# Editing a minibinder against ribosomal protein uL18

The target is the bacterial large ribosomal subunit protein uL18.

Target sequence: MITKVDRNAVRKKRHARVRKKIFGTAERPRLNVFRSNKHIYAQIIDDMKAVTIVSASTLDKEFDLESTGNIEAAKKVGELVAKRALEKGIKKVVFDRGGYLYHGRVKALADAAREAGLEF

Starting binder sequence: MRERLLRELEELERDKDFKRKAKEGLKLAIFIGRKIDDQGDDEERIDKTQMYVSEVSIAVLGVADNPDPEEKEKYFREAAARLRELVELLQ

Backbone model:
């Protein structure tokens, strides 16, 4: 019988760890991703203060893209949001994939943000 | 507490300033989510709370970044619906 394991703090700690990993702070804010049919968005949020610190999207004027809903656009958004975060001294984030699976455009954005210097 | 939060949401729905709506909507989602988190460890409630907070965060970004007032209003309606779901999870 594994009843002791079911009541063990390990199970509660695992639940709390998942919950806390998605909650952003000033030291480790939340990188949230959104994709629409035509655009890809990223924002970095301090959940303690309820503020967006930086954001980037395929609507930004810095992009000269022929297509805004593909893998390459996701990479550019990830790179730009990471650059903006680093300019404000933010290096560590917690990733919130926004209910999307970790593949395709979401993965491409996250990979590009990591390559640009964000840690998560 | 629910009644006060629903009144705050109703007041926010009438606000004409989309920047203020987006900011206050995000603040409300995070506040409610923290209160729900403090109430217990039910896995289904925690999962729904995380989903709804993320969906409000997404919707308010759509409000802030979209130039079209009709799209801004559509995104805020989505945020408001999710905020009501969060209030329902609060005990």
């Amino acid at each position: 019988m594994i009843t002791k394991v079911d009541r063990n703090a390990v199970r509660k700690k695992r639940h709390a760890r998942v919950r806390k990993k998605i909650f952003g702070t000033a030291e480790r804010p939340r990188l949230n991703v959104f994709r629409s049919n035509k655009h890809i968005y990223a924002q970095i949020i301090d959940d303690m203060k309820a503020v967006t610190i930086v954001s980037a999207s395929t609507l930004d004027k810095e992009f000269d893209l022929e297509s805004t809903g593909n893998i390459e656009a996701a990479k550019k958004v990830g790179e730009l949001v990471a650059k903006r975060a680093l300019e404000k001294g933010i290096k560590k984030v917690v990733f919130d994939r926004g209910g999307y699976l970790y593949h395709g455009r979401v993965k491409a954005l996250a990979d590009a943000a990591r390559e640009a210097g964000l840690e998560f | 507490m629910r009644e006060r939060l629903l009144r705050e949401l109703e007041e926010l729905e009438r606000d004409k300033d989309f920047k203020r709506k987006a900011k206050e909507g995000l603040k409300l989602a995070i506040f409610i989510g923290r209160k729900i988190d403090d109430q217990g460890d039910d896995e289904e409630r925690i999962d729904k709370t995380q989903m709804y907070v993320s969906e409000v965060s997404i919707a308010v970004l759509g409000v802030a970044d979209n130039p079209d007032p009709e799209e801004k209003e559509k995104y805020f309606r989505e945020a408001a619906a999710r905020l009501r779901e969060l209030v329902e999870l609060l005990q």

All structures and binding effects here are computed estimates, and none has been tested by experiment.

Round 1. What does S57T do in the binder's third helix? Prediction: It ranks worse than the start. Binder Ser57 hydrogen-bonds to target Arg30 and has a backbone hydrogen bond with target Gln43. With threonine the binder cannot be placed reliably, perhaps because the added methyl group crowds this polar site.

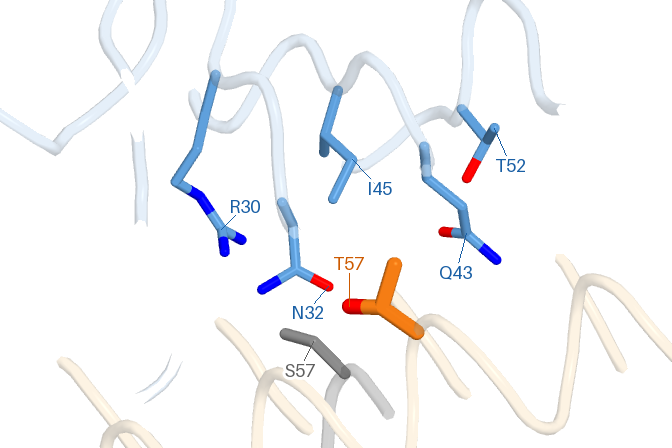
S57T near target Arg30 and Gln43, with the old side chain gray, the new one orange and target residues blue. In every panel, a dashed line is a polar contact in that particular model; only those that persist from model to model count as bonds in the text.

Round 2. How does G62V, farther along that helix, fare? Prediction: It ranks far better and becomes the working design. Glycine has no steady partner, whereas valine rests against target Phe34 and Tyr41, plausibly covering their aromatic surfaces. Binder Asn66 also gains a hydrogen bond to target Tyr41, and binder Pro67 meets target Leu59.

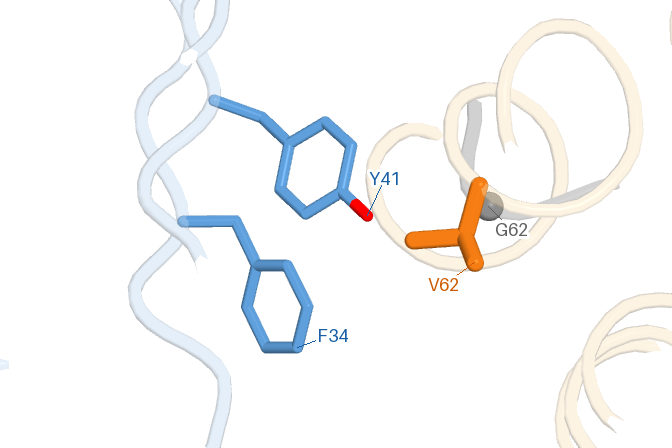
G62V beside target Phe34 and Tyr41.

Round 3. What follows from I30Q in the binder's second helix? Prediction: The calculation strongly disfavors it. Isoleucine lies against target Asp47 and Ala50, while the glutamine variant has no dependable binding arrangement. A polar amide may be a poor substitute for that hydrocarbon packing.

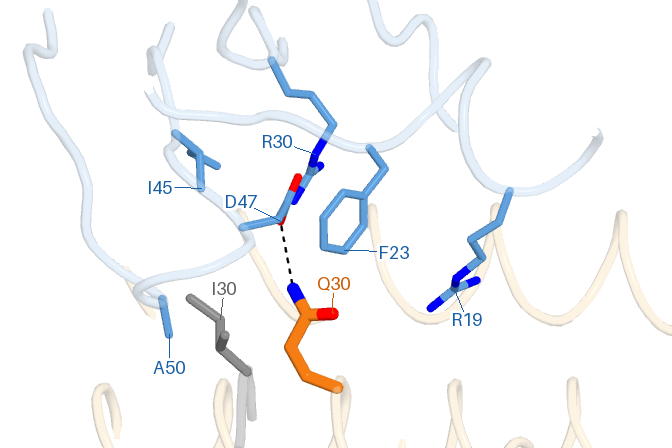
I30Q with target Ile45, Asp47 and Ala50.

Round 4. What about L26R, one helical turn earlier? Prediction: It is predicted to diminish binding sharply. Binder Leu26 only grazes target Ile45, Ala50, Val51 and Thr52, yet arginine leaves the complex uncertain. This mostly nonpolar patch probably accommodates a long, charged side chain poorly.

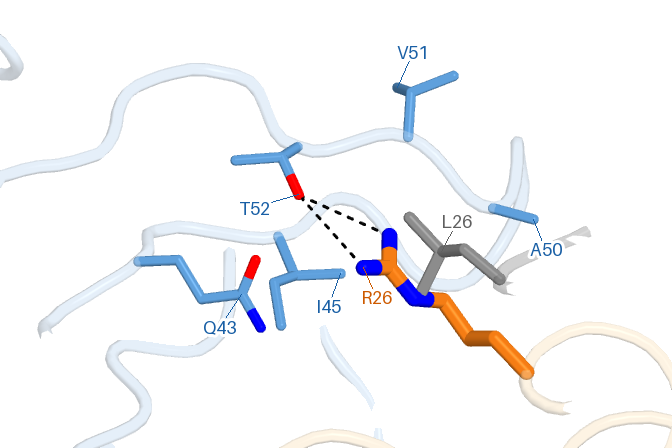
L26R near target Ile45, Ala50, Val51 and Thr52.

Round 5. How does N66D, in a binder loop, compare with the working design? Prediction: It ranks worse. Asparagine hydrogen-bonds to target Tyr41 and leans on Leu59, but aspartate merely brushes these residues and target His39. Losing the amide's hydrogen-bond donor, or adding a charge, could be responsible.

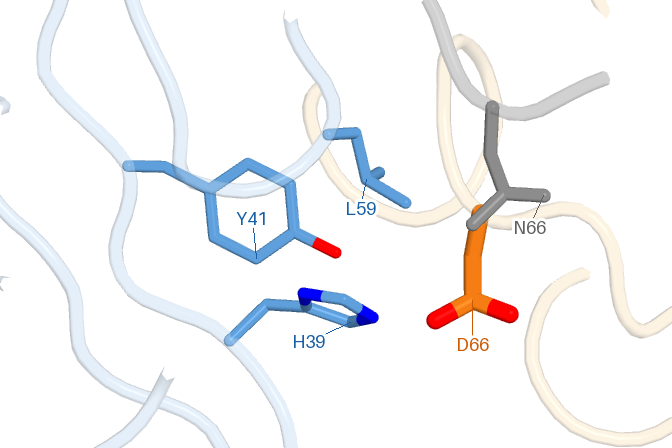
N66D alongside target His39, Tyr41 and Leu59.

Round 6. What is the effect of Y75L in the binder's fourth helix? Prediction: The edit is predicted to be damaging. Tyrosine sits against target Phe34, whereas leucine makes no lasting contact, suggesting that the ring's reach matters. Binder Ser54 also loses its hydrogen bond to target Asn32.

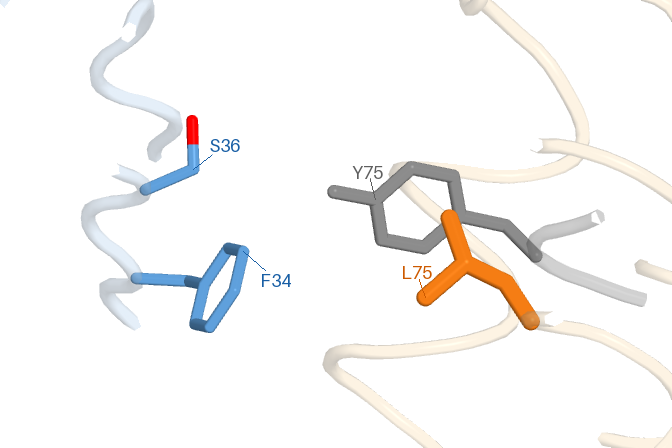
Y75L with target Phe34 and Ser36.

Round 7. How does the binder respond to I30W? Prediction: It ranks far worse. Isoleucine's fit against target Asp47 and Ala50 gives way to an unreliable placement of the binder. Tryptophan is also hydrophobic, so its bulk or shape is the likelier difficulty.

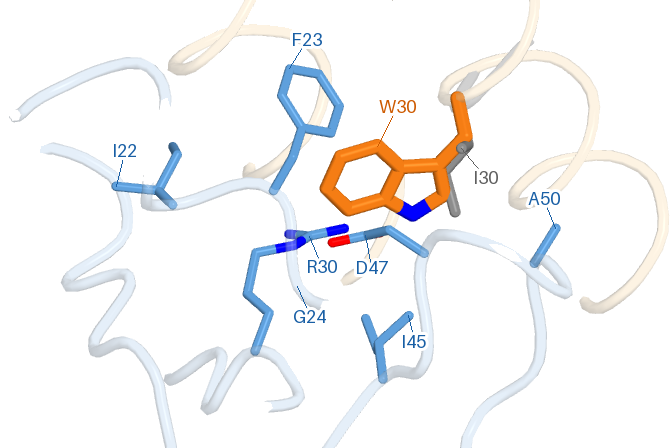
I30W laid onto the earlier design's pose, near target Phe23, Asp47 and Ala50.

Round 8. What happens with V62W? Prediction: It is heavily disfavored, and valine stays. Binder Val62 nestles against target Phe34 and Tyr41, but tryptophan yields no convincing complex. Since valine outranks both glycine and tryptophan, the space seems to suit a modest side chain.

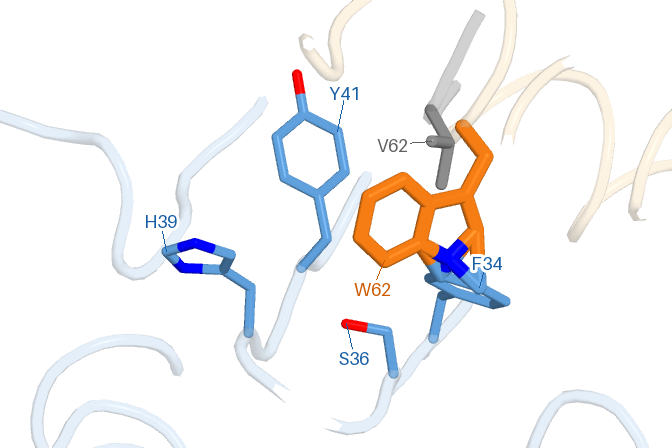
V62W near target Phe34, His39 and Tyr41.

Round 9. Where does S57D rank? Prediction: It ranks far worse than the working design. Aspartate might seem a natural partner for target Arg30, but serine's hydrogen bonds with target Arg30 and Gln43 give way to an uncertain binding mode. Together with threonine's result, this suggests a site with tight limits on size and geometry.

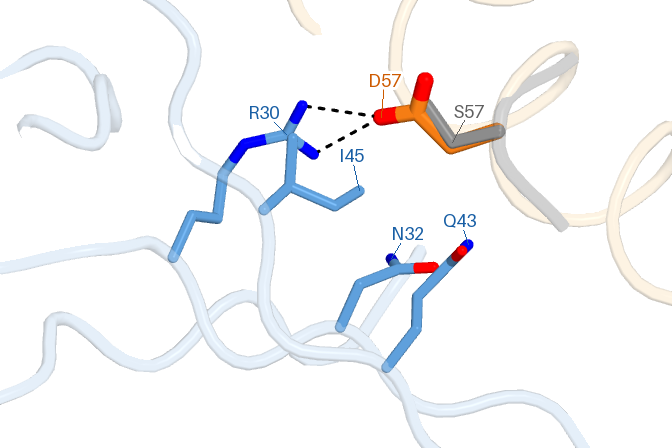
S57D among target Arg30, Asn32 and Gln43.

Round 10. What does L26S do? Prediction: It is predicted to be very damaging. Leucine lightly touches the target patch around Ile45 and Val51, and with serine the binder has no well-defined position. Serine and arginine differ greatly in size, so their shared loss of hydrophobic character is a likely explanation.

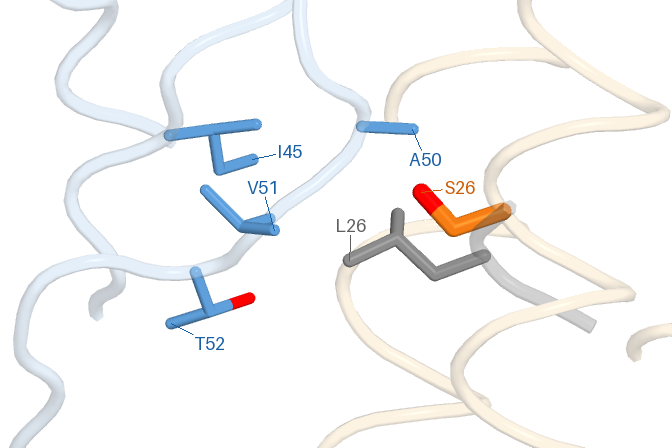
L26S beside target Ile45, Ala50, Val51 and Thr52.

Round 11. How does I30N fare? Prediction: It ranks far worse. No trustworthy arrangement replaces isoleucine's contacts with target Asp47 and Ala50. Asparagine is close to isoleucine in size, which points toward polarity as the problem, as with glutamine.

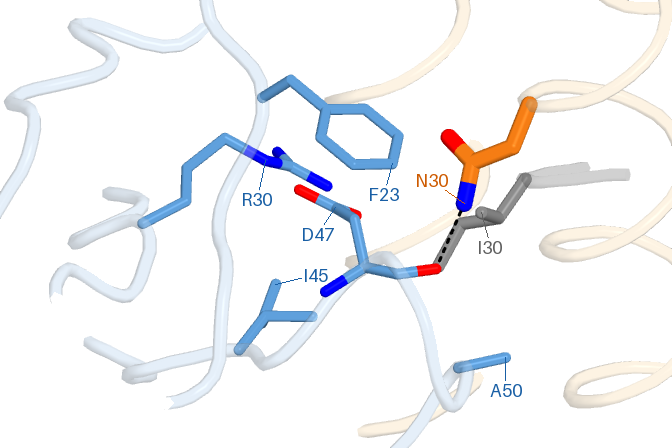
I30N near target Ile45, Asp47 and Ala50.

Round 12. What comes of D37V in the binder's second helix? Prediction: It is predicted to boost binding and joins the working design. Aspartate only skims target Phe23, while valine settles against target Val18 and Arg19, whose hydrocarbon portions probably suit it. The binder also shifts, bringing its Leu26 against target Ala50 and its Asp41 into a salt bridge with target Arg14. In exchange, binder Val62 and Asn66 lose their interactions with target Tyr41, and binder Pro67 leaves target Leu59.

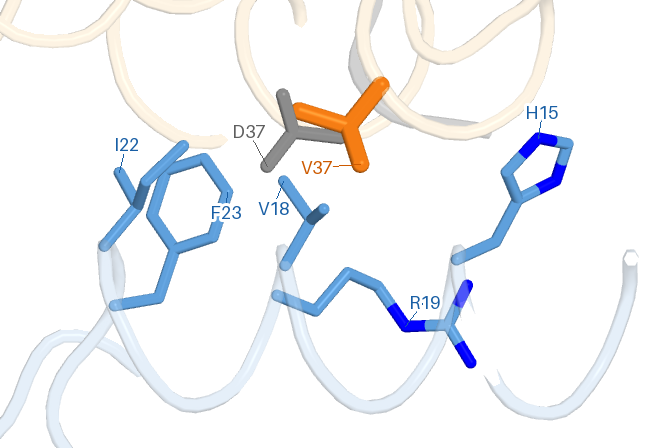
D37V with the old binder laid onto the new pose, near target Val18, Arg19 and Phe23.

Round 13. What about G33F, in the same helix? Prediction: The calculation disfavors it. Glycine scarcely reaches target Phe23, and phenylalanine presses against both Ile22 and Phe23 there. However, binder Val37 loses contact with target Val18, so the ring may gain its packing at a neighbor's expense.

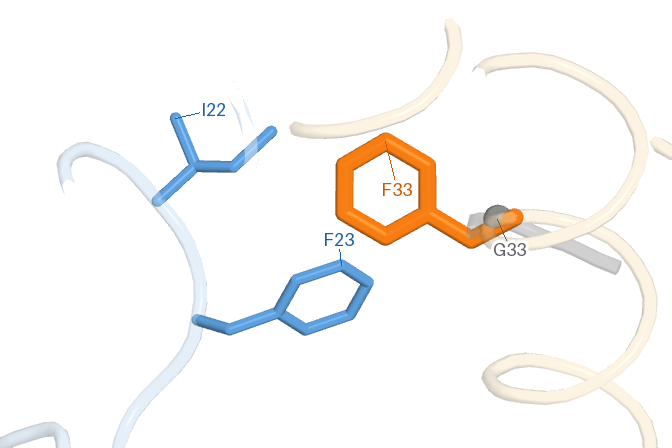
G33F beside target Ile22 and Phe23.

Round 14. How does I58G, in the binder's third helix, compare? Prediction: It ranks far better and is carried forward. Isoleucine rests on target Phe34, whereas glycine only grazes target Asn32, Phe34 and Gln43. Binder Ser54 gains a backbone hydrogen bond with target Asn32, binder Leu26 trades target Ala50 for Ile45 and Val51, and binder Arg34 loses contact with target Met48. Glycine usually destabilizes helices, but removing the side chain may let this one sit closer to the target.

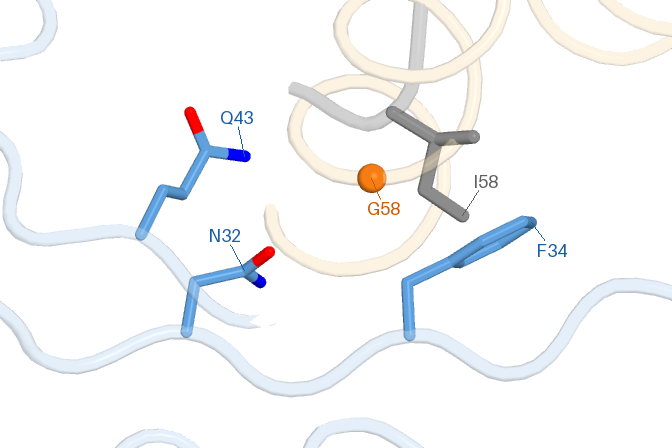
I58G with target Asn32, Phe34 and Gln43.

Round 15. What is the effect of I30V? Prediction: It is predicted to be tolerated, ranking about the same, and the working design keeps isoleucine. Valine preserves the contacts with target Asp47 and Ala50, while binder Leu26 regains target Ala50. Either compact, branched hydrocarbon appears to suffice.

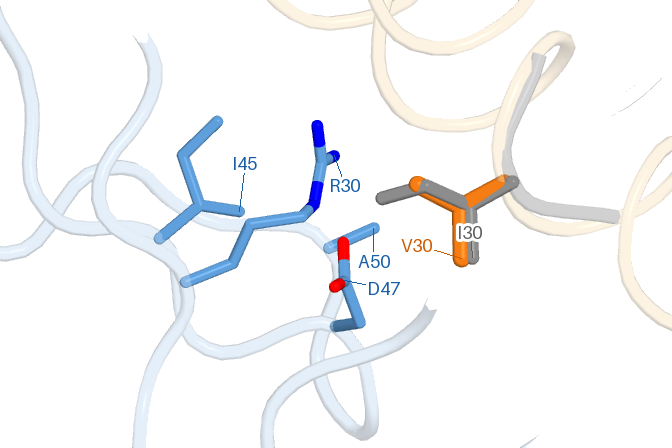
I30V alongside target Ile45, Asp47 and Ala50.

Round 16. What happens with V37L? Prediction: The ranking is essentially unchanged, so valine remains. Valine contacts target Val18, whereas leucine reaches target Phe23. One nonpolar contact seems to substitute for the other.

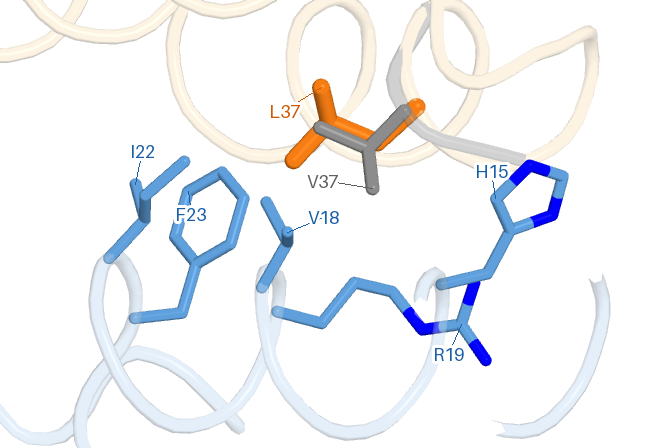
V37L among target Val18, Ile22 and Phe23.

The best design overall carries G62V, D37V and I58G. It ranks far better than the start, and its interface is predicted with confidence.

Final binder sequence: MRERLLRELEELERDKDFKRKAKEGLKLAIFIGRKIVDQGDDEERIDKTQMYVSEVSGAVLVVADNPDPEEKEKYFREAAARLRELVELLQ

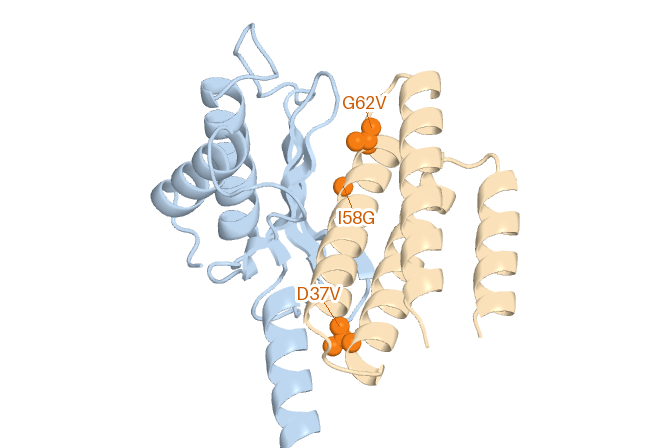
The whole final complex, with the target pale blue, the binder pale orange and side chains that differ from the start as orange spheres.

Against uL18, the predictions favor medium-sized hydrophobic side chains along the binder's second helix: leucine at 26 for target Ile45 and Val51, isoleucine or valine at 30 for target Asp47 and Ala50, and valine or leucine at 37 for target Val18 or Phe23. Binder Asp38 and Asp41 add modeled salt bridges to target Arg19 and Arg14, respectively, although no edit tests them.

On the third helix, the predictions favor small residues facing the target's strands. Binder Ser54, also unedited, hydrogen-bonds to target Asn32 and Asp96, and binder Ser57 to target Arg30 and Gln43. Glycine is preferred to isoleucine at binder position 58, while valine at 62 covers target Phe34 and Tyr41. Beyond this helix, binder Tyr75 is favored against target Phe34, and binder Asn66 against target Tyr41 and Leu59. The contacts lost in round 12 are present again in the final model.

The calculation disfavors polar or charged replacements at binder positions 26 and 30, large aromatic rings at 30, 33 and 62, threonine or aspartate at 57, aspartate at 66 and leucine at 75. Overall, it favors nonpolar side chains sized to the available space, arranged around a compact, hydrogen-bonded center.